Designing an antibody Fv against PPT2

A tryptophan projecting from a helix formed the centre of this site on human lysosomal thioesterase PPT2, and both antibody domains gathered around it. All structures and outcomes below were computed predictions, not measurements.

Target sequence: SYKPVIVVHGLFDSSYSFRHLLEYINETHPGTVVTVLDLFDGRESLRPLWEQVQGFREAVVPIMAKAPQGVHLICYSQGGLVCRALLSVMDDHNVDSFISLSSPQMGQYGDTDYLKWLFPTSMRSNLYRICYSPWGQEFSICNYWHDPHHDDLYLNASSFLALINGERDHPNATVWRKNFLRVGHLVLIGGPDDGVITPWQSSFFGFYDANETVLEMEEQLVYLRDSFGLKTLLARGAIVRCPMAGISHTAWHSNRTLYETCIEPWLS

Starting design: VH: QVQLVQSGAEVKKPGSSVKVSCKASGGTFSSYAISWVRQAPGQGLEYLGYIIPIFGTANYNEKFKGRVTITADKSTSTAYMELSSLRSEDTAVYYCARVGYDSRGYYPFDYWGQGTMVTVSS VL: DVVMTQSPLSLPVTLGQPASISCRSSQSLVYSDGNTYLYWFQQRPGQSPRRLIYKVSNRDSGVPDRFSGSGSGTDFTLKISRVEAEDVGVYYCMQGTHWPYTFGQGTKLEIK

Predicted starting complex, target first:
């Protein structure tokens, strides 16, 4: 039979959003136990990411314990950051496939469509003033906000992303890397028409330099220094990149072609 | 010039609710945090929570969770604090205050509202 | 929650004399960015609070230079070098490093 699948949702999201994904899994992998974690939904997804990681950890422990052969994670948007941190802090996880579904893995620096609606002037050049403060770090968006024009502030004030990426020294960094490297496969999914993740290459561990030129994963210092294991995973053949055009941010978990191409092969 | 103007004094019965408004002018409402702080007669200051309007949700002091709701309306540049299940101990002046920023960073409470007296009596 | 303890709670002072108010936190107030988010507020009778000092020692615009803040880690002090009649009121410290942000009990400054 197939390994159990655990699904972790994103910002302003809930377990209901994944009903189509559940349908696809049932059709291609009948009998698979799929658990969509119903934690930190809606506005609760703005809680600090370390709080979310702790809550999700508590929820996955019994699921993993019942499946000694392993589990798969499908983690959407902000949920991909929760999952990556989860894999770093759990020395006893048994995750085979970690499927990151359009997640801002290297951070976010964008006036997304809904931010432009709420804030008609460009907020991305000013959001660092809010986010790189104790007040701002109490909200999940600020935990992975990554302003390439204020990298010094990011490196010093980020309470989450700079730590799990090994961009700021942390006593647990070596242990976190070791734990993360226990994953069987890292499946990276995203695309240029996402409309929310900015740059969209963040889903593949790419990000802007100071001139807003995108540097790909292999050009990033965290890759070159192997800070949390990306270089080791790539050398192992454990990183799968599955870009797909034509999919908006809210459609990744409800597009059958995306599922069949990028997700289905990894749900052994 | 930044200004925070609060709604007027209220007298309430125990068990009811009160909603205090705080209208901001002279600045960019959505990018700042609006905090709510109260002061019982003859007592010190107590932090209730804050909202960053662009995120549309608030961070609450746990001692008030379940009783306090903080919201913002960007179209009117107005923040609201609603306190339910009122008790006589909730009699206080309620202040809104802005958490602002400048080129050197983020700093709290650079502007305060005038205060709103809420009296809870039977 | 971080407990902020002020001393003294009542401070009668002769005009022209110095005043000193202590504030101690139950945890270090140094944030990961190296800043210490410790603030001092003044509340004159019948008025809203007013910020005096931000981040330990920085005077706000329009605050007289007779006010100074100092300290580090868990121990902080507000000093008034020469108390004037307009300084009457209650002084509060507040920490903004650890949610929920908390105030000291207040120190009531009075003229003898």

Numbering runs sequentially along each chain, not by an antibody scheme. Binder residues are marked VH or VL, and unmarked residues belong to the target.

At the start, that tryptophan, Trp135, lay among VH Tyr47, Tyr50, Val99, Tyr106 and Pro108, together with VL Tyr101. VH Ile52, Ile54 and Phe55 covered a neighbouring hydrophobic patch that included the target's Phe119, Met123 and Phe139, while the first VL loop reached Pro134 and Asn156. Each mutant was built on, and compared with, the best design so far, called the working design.

1. The predicted effect of VH R104Y + VH Y107E + VL W99T on affinity was detrimental. VL Trp99 had rested against Glu138, which the small threonine only grazed, and hydrogen bonds to Trp135, Arg47 and Leu118 disappeared elsewhere. Neither VH position made a lasting contact, so the missing indole was the likeliest cause. The starting design was retained.

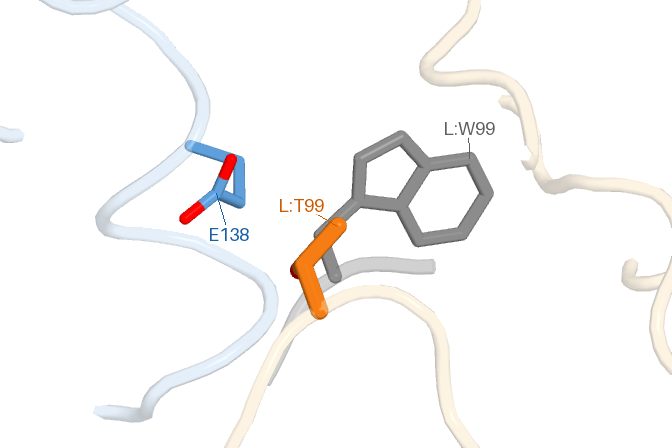
VL W99T beside Glu138, with the old side chain gray, the new one orange and the target blue. In every panel, a dashed line is a polar contact in that particular model; a bond that most other predictions lack is treated as absent in the text.

2. For VH Y107E + VL H98Y, predicted binding was essentially unchanged from the working design. Neither position engaged the target before or after, which probably explained the tolerance. The mutations were not kept.

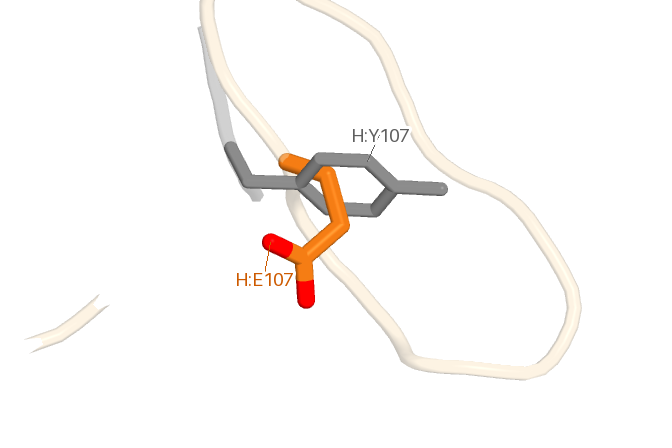
VH Y107E, with no target residue near enough to be drawn.

3. Next to the working design, VH R104Y + VH Y107E + VL S32T was predicted to bind about equally well, and it was set aside. VL Ser32 had hydrogen-bonded to the Asn156 backbone, whereas threonine merely brushed Asn156, Ala157 and Arg168, so that bond appeared dispensable. Tolerance of the same VH pair here further implicated VL W99T in mutant 1.

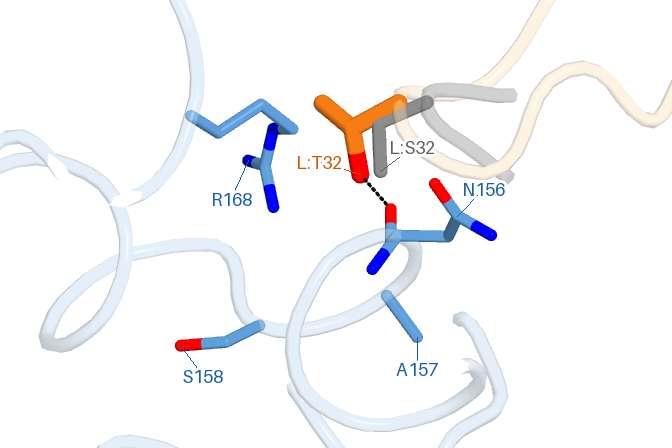
VL S32T with Asn156, Ala157, Ser158 and Arg168.

4. It seemed from the prediction that VH Y50W + VH Y107E bound far less strongly than the working design, and it was dropped. VH Tyr50 had lain against Trp135 and Phe139 while hydrogen-bonding to the Trp135 backbone. Tryptophan kept the packing but lost the bond, and it met Glu138 as VL Trp99 lost that contact. Since VH Y107E had been tolerated, the bulkier ring without a hydroxyl was probably responsible.

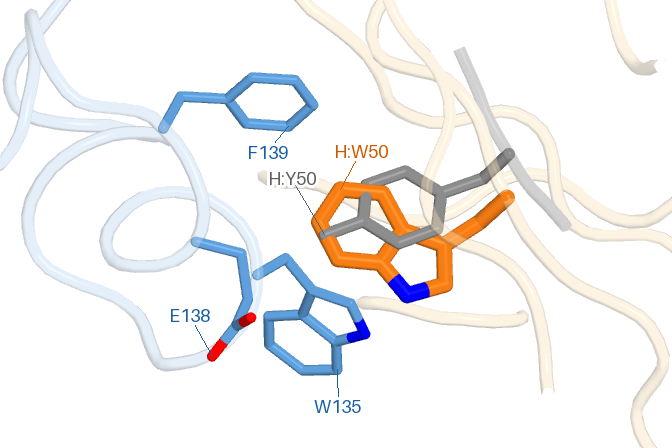
VH Y50W with Trp135, Glu138 and Phe139.

5. When VL Y101F was modeled, the complex was stabilized, and this mutant became the working design. The tyrosine had hydrogen-bonded to the backbone of Pro134 and Trp135. Phenylalanine gave up those bonds, stayed against Trp135 and added packing with Pro134. In these surroundings, the bonds may not have repaid the cost of burying a hydroxyl.

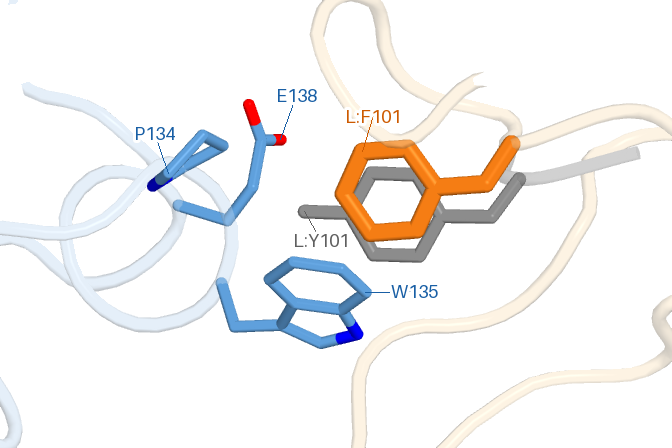
VL Y101F with Pro134, Trp135 and Glu138.

6. VH V99D + VH Y107E + VL F101Y was a large predicted impairment and was discarded. VH Val99 had pressed against Trp135, but aspartate hardly reached it. The restored VL Tyr101 made no hydrogen bonds to the target, and VH Tyr47 lost its bond to Trp135. A carboxylate is costly to bury and plausibly disturbed this pocket, although it was not tested alone.

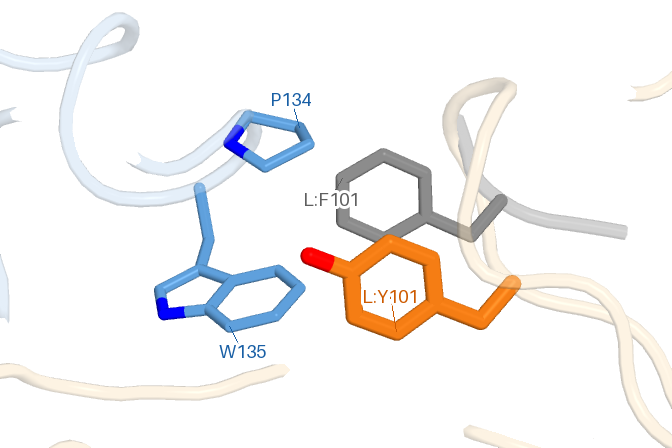
VL F101Y with Pro134 and Trp135.

7. The expected effect of VH A58T + VH Y107E + VL F101Y on affinity was strongly detrimental, so the working design stood. VH Ala58 had lightly touched Phe139, and VL Phe101 had leaned on Pro134 and Trp135. The mutant could not be placed reliably on the target, so contacts could not explain the loss.

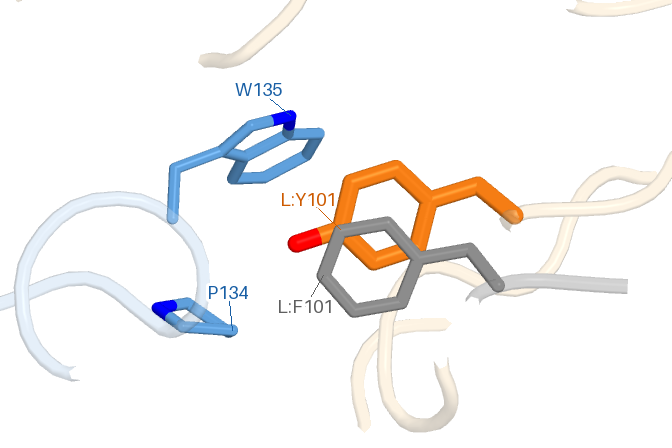
VL F101Y near Pro134 and Trp135.

8. For VH V99G + VH R104Y + VH Y107E + VL F101Y, predicted binding was slightly improved, and all four mutations entered the working design. Glycine surrendered the valine's contact with Trp135, while VL Tyr39 gained one. VL Tyr101 hydrogen-bonded to the Pro134 backbone, VH Tyr104 skimmed Leu153, and VH Glu107 stayed clear of the target. Removing the valine may have let Trp135 settle toward VL, but no single mutation could be credited.

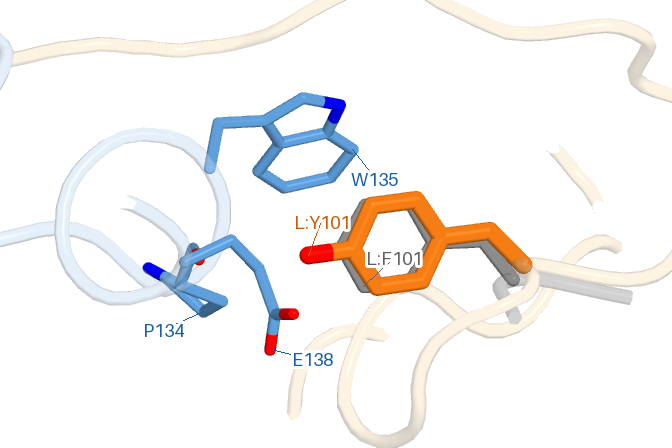
VL F101Y with Pro134, Trp135 and Glu138.

9. Compared with the working design, VH S31M + VH G100S was expected to bind about equally well. VH Ser31 had only grazed Met123 and Ile130, whereas methionine lay along Asn126 and Leu127. VH position 100 remained out of contact. The added packing brought no evident gain, and neither mutation was kept.

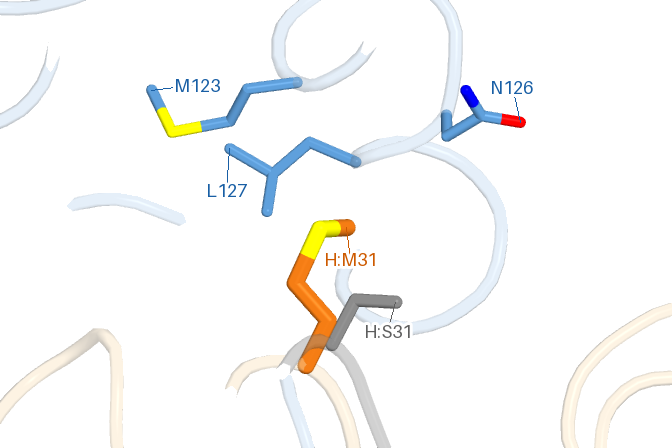
VH S31M with Met123, Asn126 and Leu127.

10. In the prediction, VH A33V + VH G99V seemed to bind far less strongly than the working design, and it was rejected. VH Ala33 had only brushed Ile130 and Trp135, and VH Gly99 had made no lasting contact. Both valines now pressed on Trp135, while VH Tyr106 and VL Tyr39 lost their packing against it. Two branched side chains probably crowded the tryptophan away from its aromatic partners.

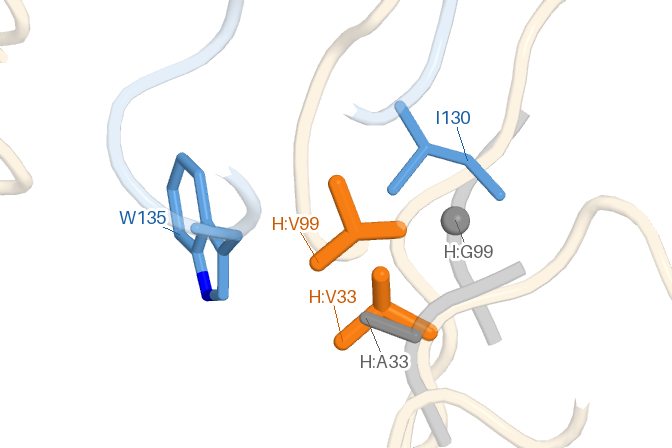
VH A33V + VH G99V with Ile130 and Trp135.

11. When VL H98Q + VL W99F + VL Y101F was modeled, the complex was slightly destabilized, and the mutant was not kept. VL position 98 stayed off the target, VL Phe99 met Glu138 with a smaller ring, and VL Phe101 traded its bond to Pro134 for packing. Either the accompanying mutations outweighed the earlier benefit of VL Y101F, or that benefit depended on the earlier VH sequence.

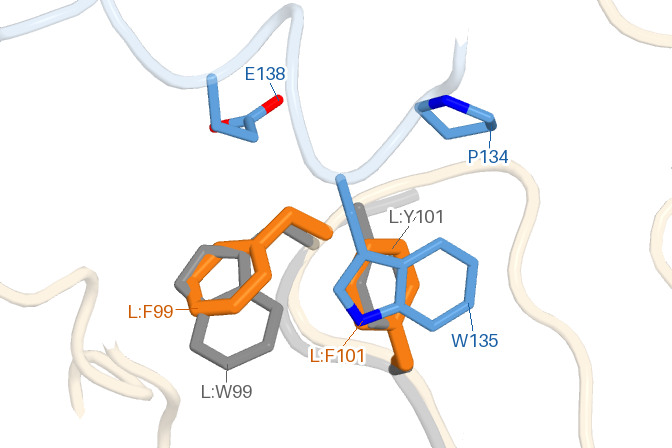
VL W99F + VL Y101F with Pro134, Trp135 and Glu138.

12. VH N59Y + VH G99V was a large computed impairment and was dropped. VH Asn59 had hydrogen-bonded to Arg47; tyrosine instead bonded to the Glu138 backbone and covered Glu138 and Phe139. Valine again contacted Trp135. Meanwhile VL Trp99 lost Glu138, and VL Tyr101 lost its bond to Pro134. Either larger side chain could have displaced these VL contacts.

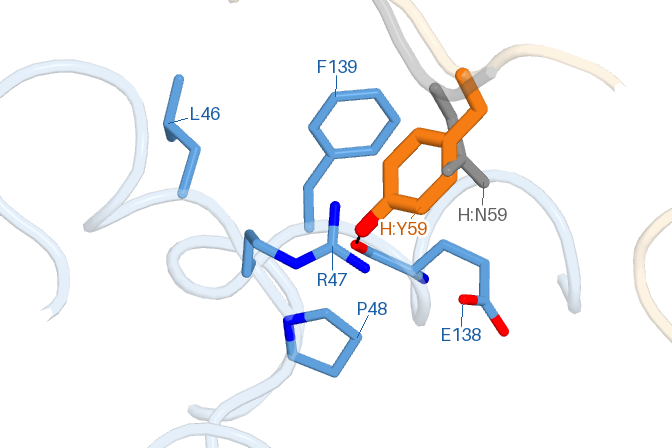
VH N59Y with Leu46, Arg47, Pro48, Glu138 and Phe139.

13. The predicted effect of VH S31M + VH N59R on affinity was beneficial, and both mutations joined the working design. Arginine exchanged the hydrogen bond to Arg47 for salt bridges with Glu51 and Glu138, and it stretched across Pro48, Glu138 and Phe139. These gains apparently outweighed repulsion from nearby Arg47. VH Met31 replaced the serine's glancing contacts with packing against Met123, Asn126 and Leu127. Its neutral showing in mutant 9 pointed toward the arginine, though a joint effect remained possible.

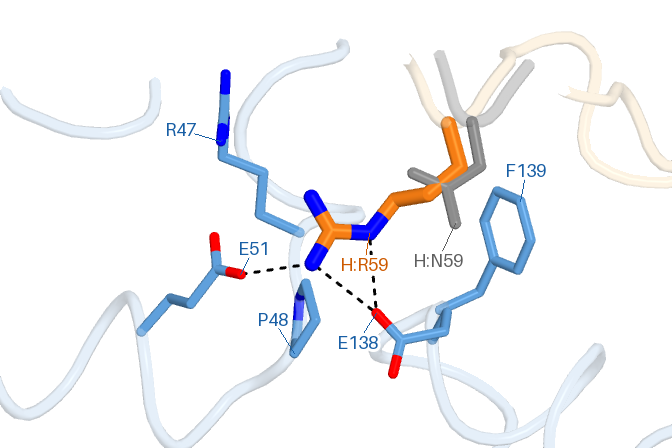
VH N59R with Arg47, Pro48, Glu51, Glu138 and Phe139.

14. For VH F55I, predicted binding was weakened, so phenylalanine stayed. Its ring had spanned Leu127, Phe139, Ile141 and Cys142. Of these, isoleucine held only Phe139, while adding Leu46 and a hydrogen bond from its backbone to Tyr114. The smaller, branched side chain apparently could not fill this hydrophobic patch as well.

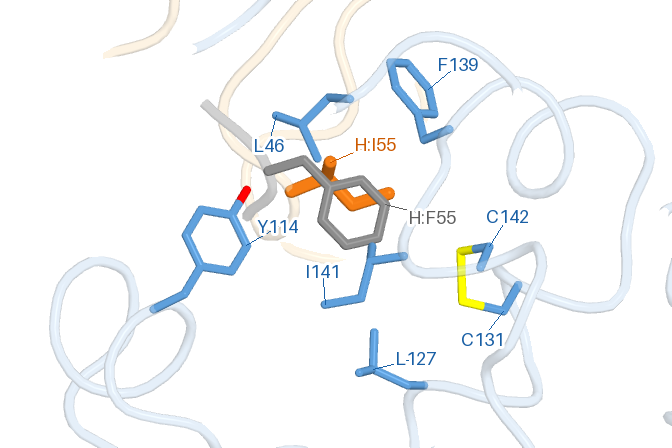
VH F55I with Leu46, Tyr114, Leu127, Phe139, Ile141 and Cys142.

15. Next to the working design, VH T57Q + VL H98K was predicted to bind about as well, and it was not adopted. Glutamine preserved the threonine's contacts with Leu46 and Phe139 and added a hydrogen bond to the Arg43 backbone. VL position 98 again made no lasting contact. Gains and losses around Phe119 and Met123 accompanied the new bond, and together they seemed to cancel.

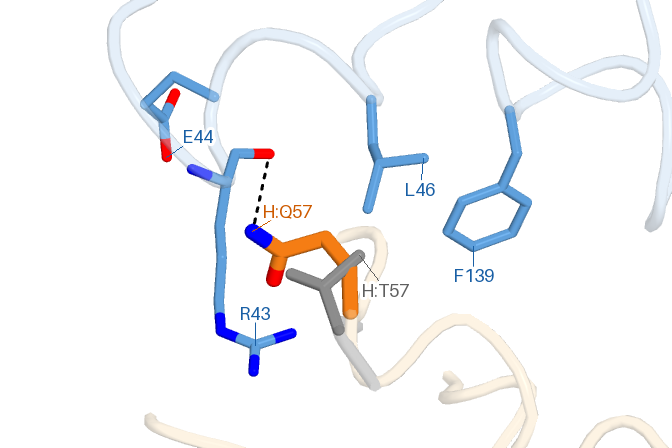
VH T57Q with Arg43, Glu44, Leu46 and Phe139.

Mutant 13 was the best design overall and was predicted to bind far better than the start. It carried VH S31M + N59R + V99G + R104Y + Y107E, with VL back at its starting sequence.

Final design: VH: QVQLVQSGAEVKKPGSSVKVSCKASGGTFSMYAISWVRQAPGQGLEYLGYIIPIFGTARYNEKFKGRVTITADKSTSTAYMELSSLRSEDTAVYYCARGGYDSYGYEPFDYWGQGTMVTVSS VL: DVVMTQSPLSLPVTLGQPASISCRSSQSLVYSDGNTYLYWFQQRPGQSPRRLIYKVSNRDSGVPDRFSGSGSGTDFTLKISRVEAEDVGVYYCMQGTHWPYTFGQGTKLEIK

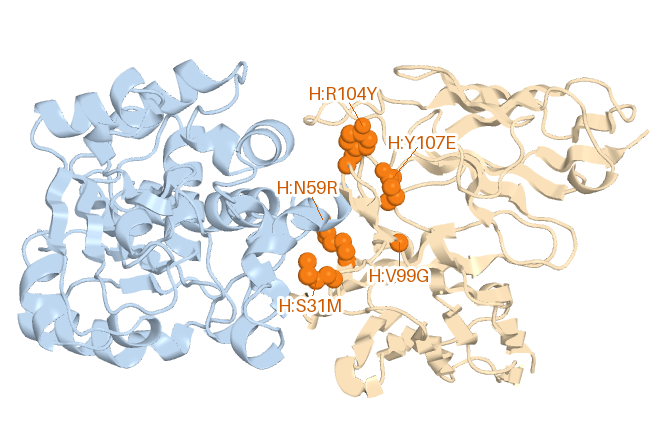
The final complex, with the target pale blue, the binder pale orange and side chains that differ from the start as orange spheres.

The predictions favored an uncrowded aromatic pocket for Trp135, lined by VH Tyr50, VH Tyr106, VL Tyr39 and a ring at VL 101, with small residues at VH 33 and VH 99. Beside it, they favored phenylalanine at VH 55 on the hydrophobic patch, tryptophan at VL 99 against Glu138, and arginine at VH 59 bridging Glu51 and Glu138, accompanied by methionine at VH 31. VH 57, VH 107, VL 32 and VL 98 tolerated the replacements tried. The changes to avoid, mostly inferred from combined mutations, were charge or extra bulk around Trp135, larger aromatics at VH 50 or VH 59, and loss of the rings at VH 55 or VL 99.